Target, ribose 5-phosphate isomerase B from Pseudomonadota: MNWVLASDHAGVNLKKALLAYLEEHGHFAHDLGVENENESADYPDPADSAVEALLKGGADMGILVCGTGLGVSMRANRYKGIRATLLTDEFSAKAAKEHSNANVLCFGERITTEADALKYLQTFLENTFEGGRHQKRLDKLDAPLVTEE

Starting design, a 93-residue minibinder: SLVEELKKRVEELEKAEIKEYKPILEEIYKVLKKIKKKGIAKKELRGVEFSANIVLFYAEYRPEKKKQAKRSVKQLMKYVKQLEKAVEEEEKR

Predicted starting complex, target first:
Amino acid sequence: MNWVLASDHAGVNLKKALLAYLEEHGHFAHDLGVENENESADYPDPADSAVEALLKGGADMGILVCGTGLGVSMRANRYKGIRATLLTDEFSAKAAKEHSNANVLCFGERITTEADALKYLQTFLENTFEGGRHQKRLDKLDAPLVTEE
Amino acid sequence: SLVEELKKRVEELEKAEIKEYKPILEEIYKVLKKIKKKGIAKKELRGVEFSANIVLFYAEYRPEKKKQAKRSVKQLMKYVKQLEKAVEEEEKR
């Protein structure tokens, strides 16, 4: 699969480990920045970069890393067609694929060790979207919002 | 060779400003199509195609992101060099 990865300055090292894992396992990946820990970013910026590359740049999947991962997931989910999830344990990693068919995976550098993040990414990749009633729920998720378009 | 032509076109990107990228990318895609028809190094070719699409994304939608565009061209060259190695190994067989 074709991946894009983005982070703020706090997430740089974890992002690079996730990128290396993807390339070692036969995926293609682009690092959209930030490049190093000295390059500050507010979390909406890396989220916007990854989503734009996913929606317009030919990527299939995105990874976003910040201190907690919460803000980047909230920002990414404001875009139509984006299903961003925070992976915090094996159960959420499996469900992110099987139930939610997530296309953006979020991690918190302050929450998840490198070893655990790689395990969650592996779990996500080893599972398959179940479809059926889960697809029906995603169709409702993607429907126009009741308060605006 | 087609791979040498591809490398030369990506070197043109490395020297170009982002507003010049689209015509160079059009030539790159023509060369990629020819390499694809040979059926060799298919995995590495997909990496180059993906990376070229990212460069095109910056040229079309985010031309103000000059630093990021230059980084994407460096990544494209990385994948082109991987393709070159794969083609050389397959031709030895």
């Amino acid at each position: 699969m074709n991946w894009v990865l983005a982070s703020d300055h706090a997430g740089v090292n974890l992002k690079k480990a996730l990128l290396a894992y993807l390339e070692e396992h036969g995926h293609f990946a682009h690092d959209l920045g930030v490049e190093n820990e000295n390059e500050s970013a507010d979390y909406p910026d890396p989220a916007d970069s990854a989503v734009e590359a996913l929606l317009k740049g030919g990527a299939d999947m995105g990874i976003l890393v910040c201190g907690t991962g919460l803000g980047v997931s909230m920002r990414a989910n404001r875009y139509k067609g984006i299903r961003a999830t925070l992976l915090t344990d094996e159960f959420s990693a499996k469900a992110a694929k099987e139930h939610s068919n997530a296309n953006v995976l979020c991690f918190g550098e302050r929450i998840t060790t490198e070893a655990d993040a790689l395990k969650y990414l592996q779990t996500f990749l080893e599972n398959t979207f179940e479809g059926g009633r889960h697809q029906k729920r995603l169709d409702k998720l993607d429907a126009p919002l009741v308060t605006e378009e | 060779s087609l791979v040498e032509e591809l490398k030369k076109r990506v070197e043109e990107l490395e020297k170009a400003e982002i507003k010049e990228y689209k015509p160079i990318l059009e030539e790159i895609y023509k060369v990629l199509k020819k390499i694809k028809k040979k059926g060799i190094a298919k995995k590495e070719l997909r990496g180059v195609e993906f990376s070229a699409n990212i460069v095109l994304f910056y040229a079309e939608y985010r031309p103000e992101k000059k630093k990021q565009a230059k980084r994407s061209v460096k990544q494209l060259m990385k994948y082109v060099k991987q393709l070159e190695k794969a083609v050389e190994e397959e031709e030895k067989r």

Every structure and outcome described here is computed, and none has been measured.

The site spans the target's strand residues Asn2 to Val4 and Phe28 to Asp31, the helix and loop from Glu52 to Ala59, and the acidic Glu23 and Glu35. The binder's third helix lays Phe50, Ile54 and Phe57 across this surface, while its fourth helix supplies mostly polar contacts.

## Round 1: Gln75Lys

The binder's Gln75, in the fourth helix, rests against target His30. With lysine there, the design is predicted to bind more tightly. Lys75 still touches His30 and adds a salt bridge to Glu23 and a hydrogen bond to the Ala29 backbone, which probably explain the gain. This becomes the best design so far.

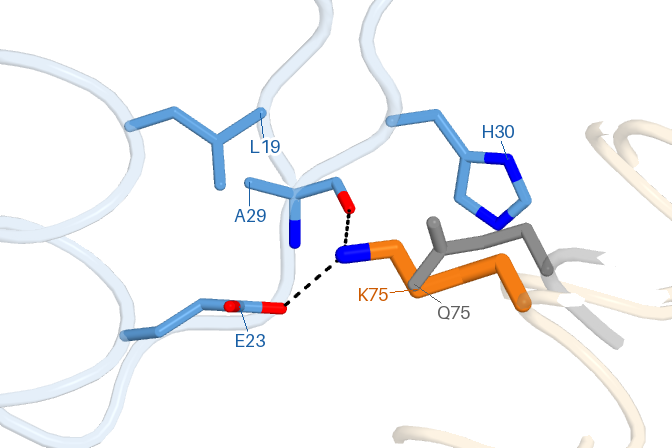
Gln75Lys near target Glu23, Ala29 and His30, with the old side chain gray, the new one orange and target residues blue. Dashes in these pictures mark polar contacts in a single prediction; a bond that most other predictions lack is treated as absent in the text.

## Round 2: Arg62Leu/Tyr79Val

Arg62, in a binder loop, forms a salt bridge with target Glu52. Tyr79, in the fourth helix, leans on Phe28 and hydrogen-bonds to Glu23 and the Ala29 backbone. The pair of replacements ranks far lower and is dropped. Neither new side chain holds a lasting contact, and the binder's Lys78 loses its bridge to Glu23. Either replacement could be responsible.

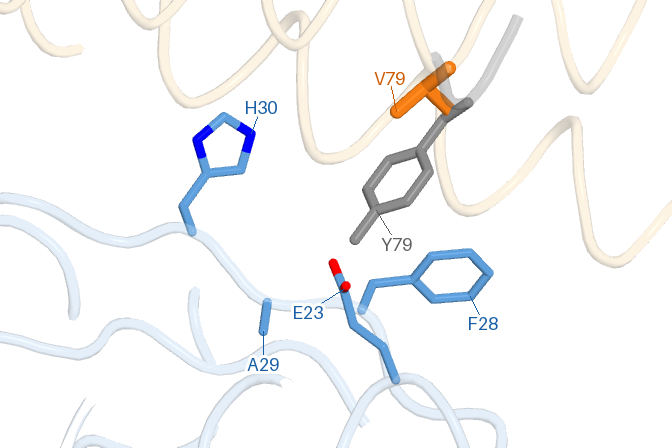
Tyr79Val beside target Glu23, Phe28 and Ala29.

## Round 3: Phe50Ile

The binder's Phe50 lies among target Asn2, Trp3, Phe28, Ala29, His30, Gly58 and Ala59. The modelled interaction gets weaker with isoleucine, so phenylalanine stays. Ile50 reaches only Asn2, Gly58 and Ala59. It is still hydrophobic, but seems too small to span the patch as the ring does.

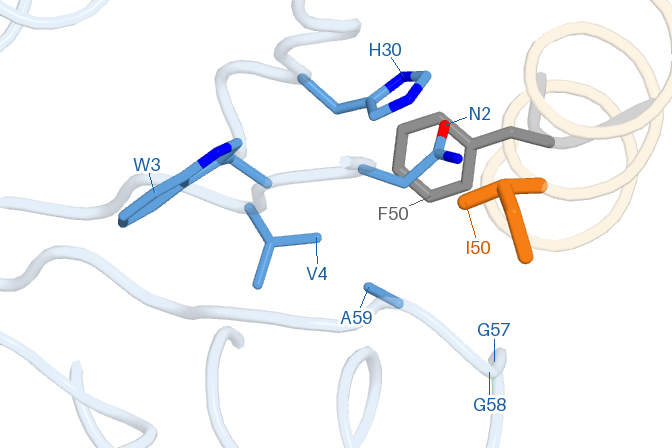
Phe50Ile among target Asn2, His30, Gly58 and Ala59.

## Round 4: Lys75Asp

This round replaces the binder lysine that touches target Glu23, Ala29 and His30. The predicted effect is strongly negative, and Lys75 is retained. Asp75 hydrogen-bonds to His30 but gives up the other partners. A carboxylate near Glu23 and Asp31 is probably repelled.

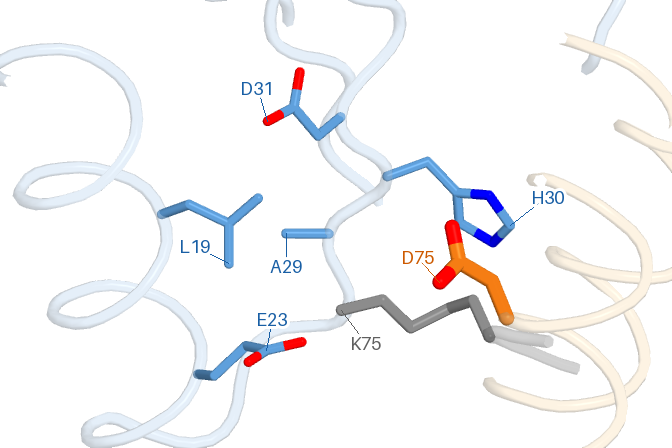
Lys75Asp with target Glu23, His30 and Asp31.

## Round 5: Phe50Thr/Asn53Gln

Both positions are in the binder's third helix, where Phe50 covers its broad patch and Asn53 only grazes target Gly57. The variant scores far below the best design so far and is set aside. Gln53 settles against Gly57, but Thr50 keeps just Asn2 and Ala59. Losing the ring is the likelier cause, given round 3, though the two effects are not separated.

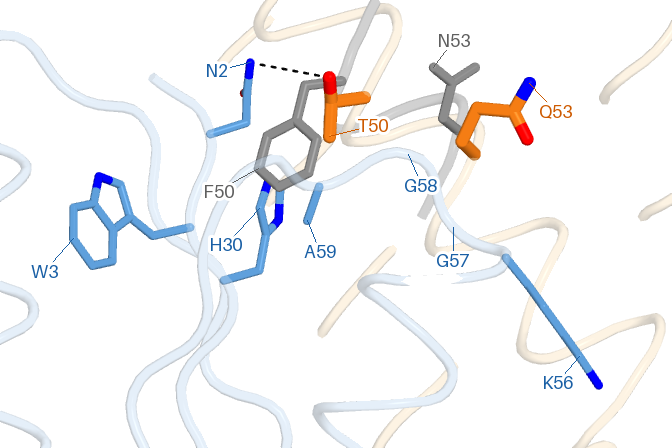
Phe50Thr/Asn53Gln near target Asn2, Gly57 and Ala59.

## Round 6: Lys78Arg

Lys78, in the binder's fourth helix, makes a salt bridge with target Glu23. Arginine leaves the ranking about where it was and is not adopted. Arg78 finds no stable partner, so this bridge appears dispensable, perhaps because Lys75 also pairs with Glu23.

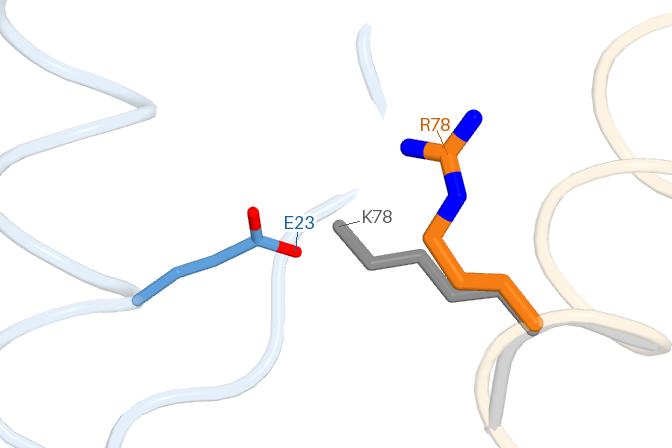
Lys78Arg next to target Glu23.

## Round 7: Tyr79Glu

The binder's Tyr79, which contacts target Glu23, Phe28 and Ala29, is now replaced alone. Predicted binding is essentially unchanged, and tyrosine stays. Glu79 merely brushes Phe28, and the Lys78 bridge disappears too. The tyrosine thus seems to matter less than its contacts suggest. That casts suspicion on Arg62Leu in round 2, although valine at 79 may behave differently from glutamate.

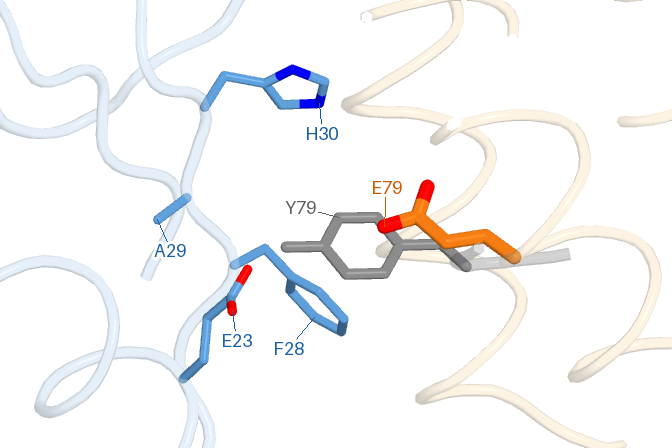
Tyr79Glu beside target Glu23, Phe28 and Ala29.

## Round 8: Phe50Gln/Arg62Lys

These replacements change the binder's ring beside target Phe28 and His30 and its arginine paired with Glu52. The design is predicted to bind much more weakly and is discarded. Lys62 preserves the salt bridge, whereas Gln50 touches only Asn2. The uncovered patch at position 50 is again the probable cause.

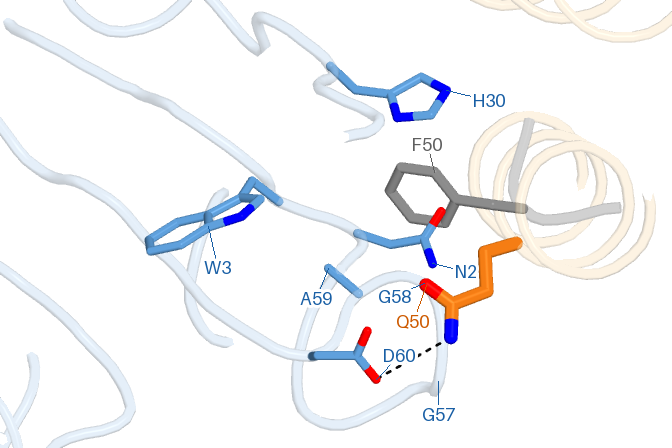
Phe50Gln near target Asn2, His30 and Ala59.

## Round 9: Gly47Met/Lys75Tyr

Gly47, in the binder's third helix, lies just within reach of target Phe28, and Lys75 bridges to Glu23. Together the replacements rank far lower, and neither is kept. The complex has no reliable predicted arrangement, so new contacts cannot be read. Methionine may crowd Phe28, or the lost lysine contacts may be to blame.

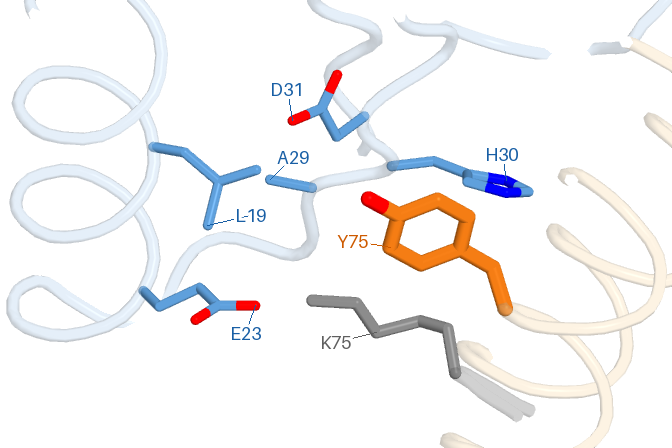
Lys75Tyr with target Leu19, Glu23, His30 and Asp31.

## Round 10: Phe57Asn/Lys75Glu

The binder's Phe57 sits on target Glu52, Ala53, Lys56 and Gly57, while Lys75 faces Glu23. This combination scores far below the best design so far and is rejected. Its placement on the target is uncertain. Removing a hydrophobic contact and putting an acid near Glu23 could each hurt, the latter in line with round 4.

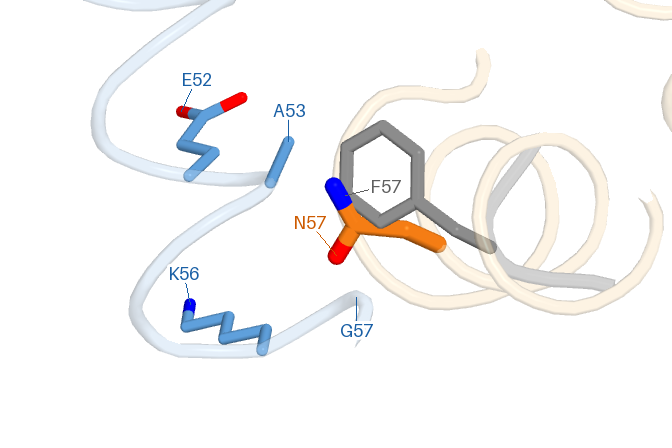
Phe57Asn by target Glu52, Ala53, Lys56 and Gly57.

## Round 11: Glu44Tyr/Ile54Lys

In the binder's third helix, Glu44 hardly meets target Phe28, while Ile54 nestles against His30 and Gly57. The predicted effect is sharply negative, so both original residues remain. No dependable binding geometry emerges. Burying a charge in place of Ile54 is a plausible cause, but Tyr44 cannot be cleared.

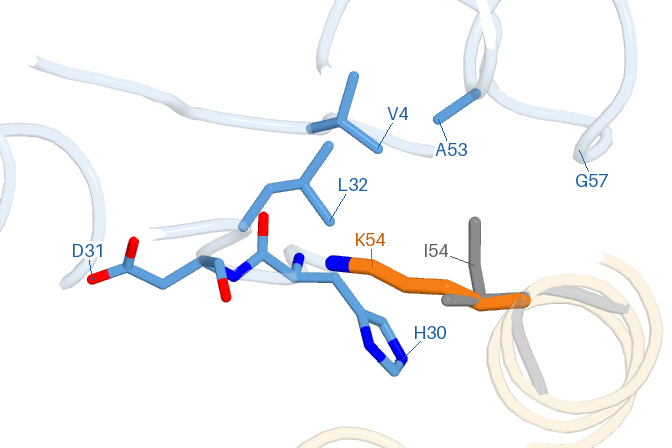
Ile54Lys, with the variant laid onto the earlier design's pose, near target His30 and Gly57.

## Round 12: Ser72Asn/Lys75Tyr

The binder's Ser72 makes only glancing contact with target His30. One helical turn away, Lys75 engages Glu23, Ala29 and His30. The modelled interaction gets stronger, making this the best design so far.

Asn72 hydrogen-bonds to His30, and Tyr75 lies against His30 and Asp31 with a hydrogen bond to the Asp31 backbone. The binder's Gln68 also bonds to that backbone, and both it and Tyr58 now touch target Leu32. A closer fit along this strand apparently outweighs the lost salt bridge, though neither replacement can be credited alone. Since tyrosine is accepted here, the trouble in round 9 probably came from Met47 or from the absence of Asn72.

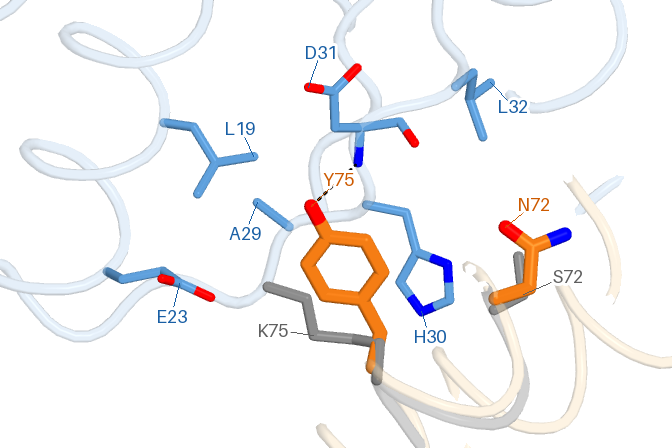
Ser72Asn/Lys75Tyr along target His30, Asp31 and Leu32.

## Round 13: Arg46Gly

Arg46, in the binder's third helix, has no persistent contact with the target. The glycine variant ranks higher and is carried forward. Gly46 has no steady partner either, although the binder's Tyr75 now reaches target Leu19. The contacts offer no clear explanation, and the effect may be indirect.

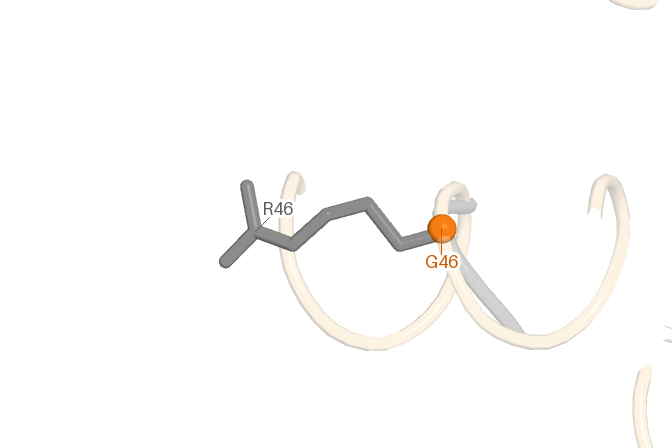
Arg46Gly, with no target residue close enough to be drawn.

## Round 14: Tyr58Phe

Tyr58, also in the binder's third helix, rests on target Leu32. Without its hydroxyl, the design is predicted to bind far more weakly, so tyrosine is kept. Phe58 still touches Leu32, and nearby contacts are only modestly rearranged. The hydroxyl seems important, but the contacts do not show why.

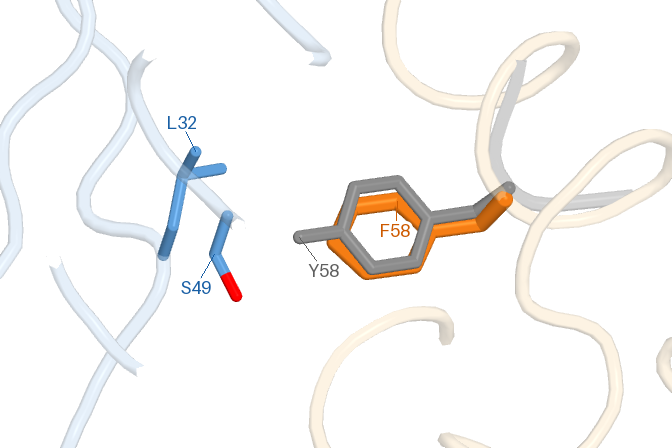
Tyr58Phe near target Leu32 and Ser49.

## Round 15: Tyr58Val

The same binder tyrosine on target Leu32 is exchanged for a short, branched side chain. The result scores far below the best design so far and is not kept. Val58 no longer holds Leu32, and the binder's Gln68 loses its hydrogen bond to the Asp31 backbone. Taken with round 14, this suggests the position needs both the reach and the polar tip of tyrosine.

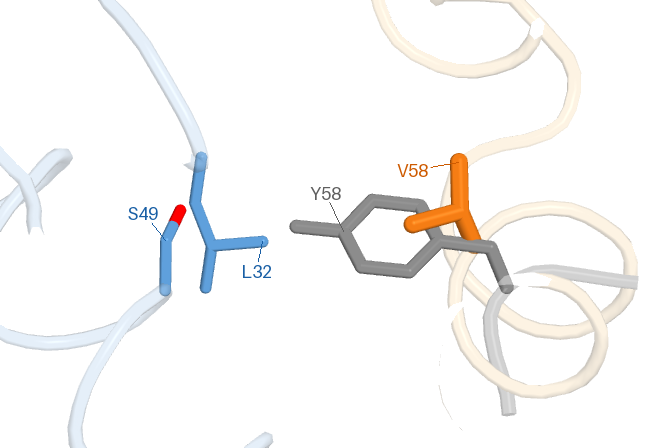
Tyr58Val near target Leu32 and Ser49.

## Round 16: Phe57Leu/Lys78Arg

The binder's Phe57 now touches target Glu52, Lys56 and Gly57, and Lys78 pairs with Glu23. The predicted effect is roughly neutral, and the replacements are not taken up. Leu57 covers the same residues plus Ala53, while Arg78 keeps the salt bridge this time. A nonpolar side chain without a ring appears to suffice at position 57.

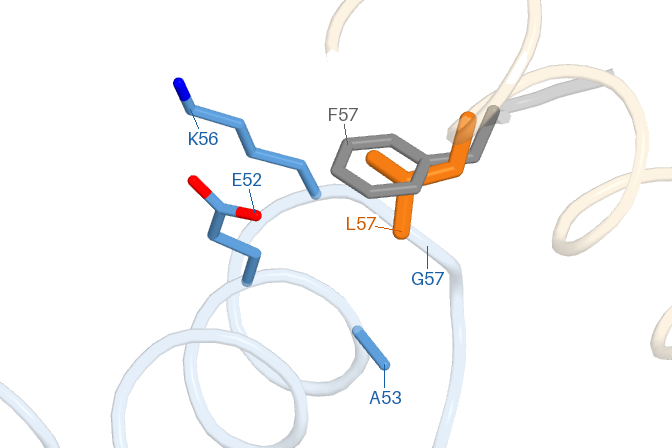
Phe57Leu against target Glu52, Ala53, Lys56 and Gly57.

## The final design

The best design overall comes from round 13 and differs from the start by Arg46Gly/Ser72Asn/Gln75Tyr. It ranks far higher than the starting design, and its interface is predicted with confidence.

Final sequence: SLVEELKKRVEELEKAEIKEYKPILEEIYKVLKKIKKKGIAKKELGGVEFSANIVLFYAEYRPEKKKQAKRNVKYLMKYVKQLEKAVEEEEKR

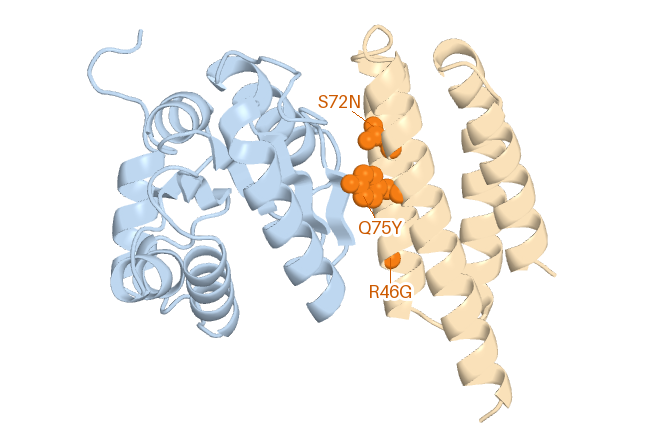
The whole final complex, with the target pale blue, the binder pale orange and the side chains that differ from the start as orange spheres.

## What this target wants

The predictions favor a large aromatic side chain at binder position 50, spanning the target's Asn2, Phe28 to His30, Gly58 and Ala59. They also favor tyrosine specifically at 58, against Leu32. Around target His30 and Asp31, Asn72 with Tyr75 is the preferred combination, supported by hydrogen bonds from the binder's Ser51 and Gln68. With serine at 72, lysine at 75 outranks glutamine.

On less direct evidence, the models prefer nonpolar residues at binder positions 54 and 57 and a positive charge at 62, opposite target Glu52. Glycine is favored over arginine at 46 for unclear reasons, while positions 78 and 79 show some tolerance.

The predictions argue against smaller or polar residues at 50, phenylalanine or valine at 58, and an acid at 75. Bulk at 47 and a charge at 54 are also suspect, though each was tried only alongside another replacement.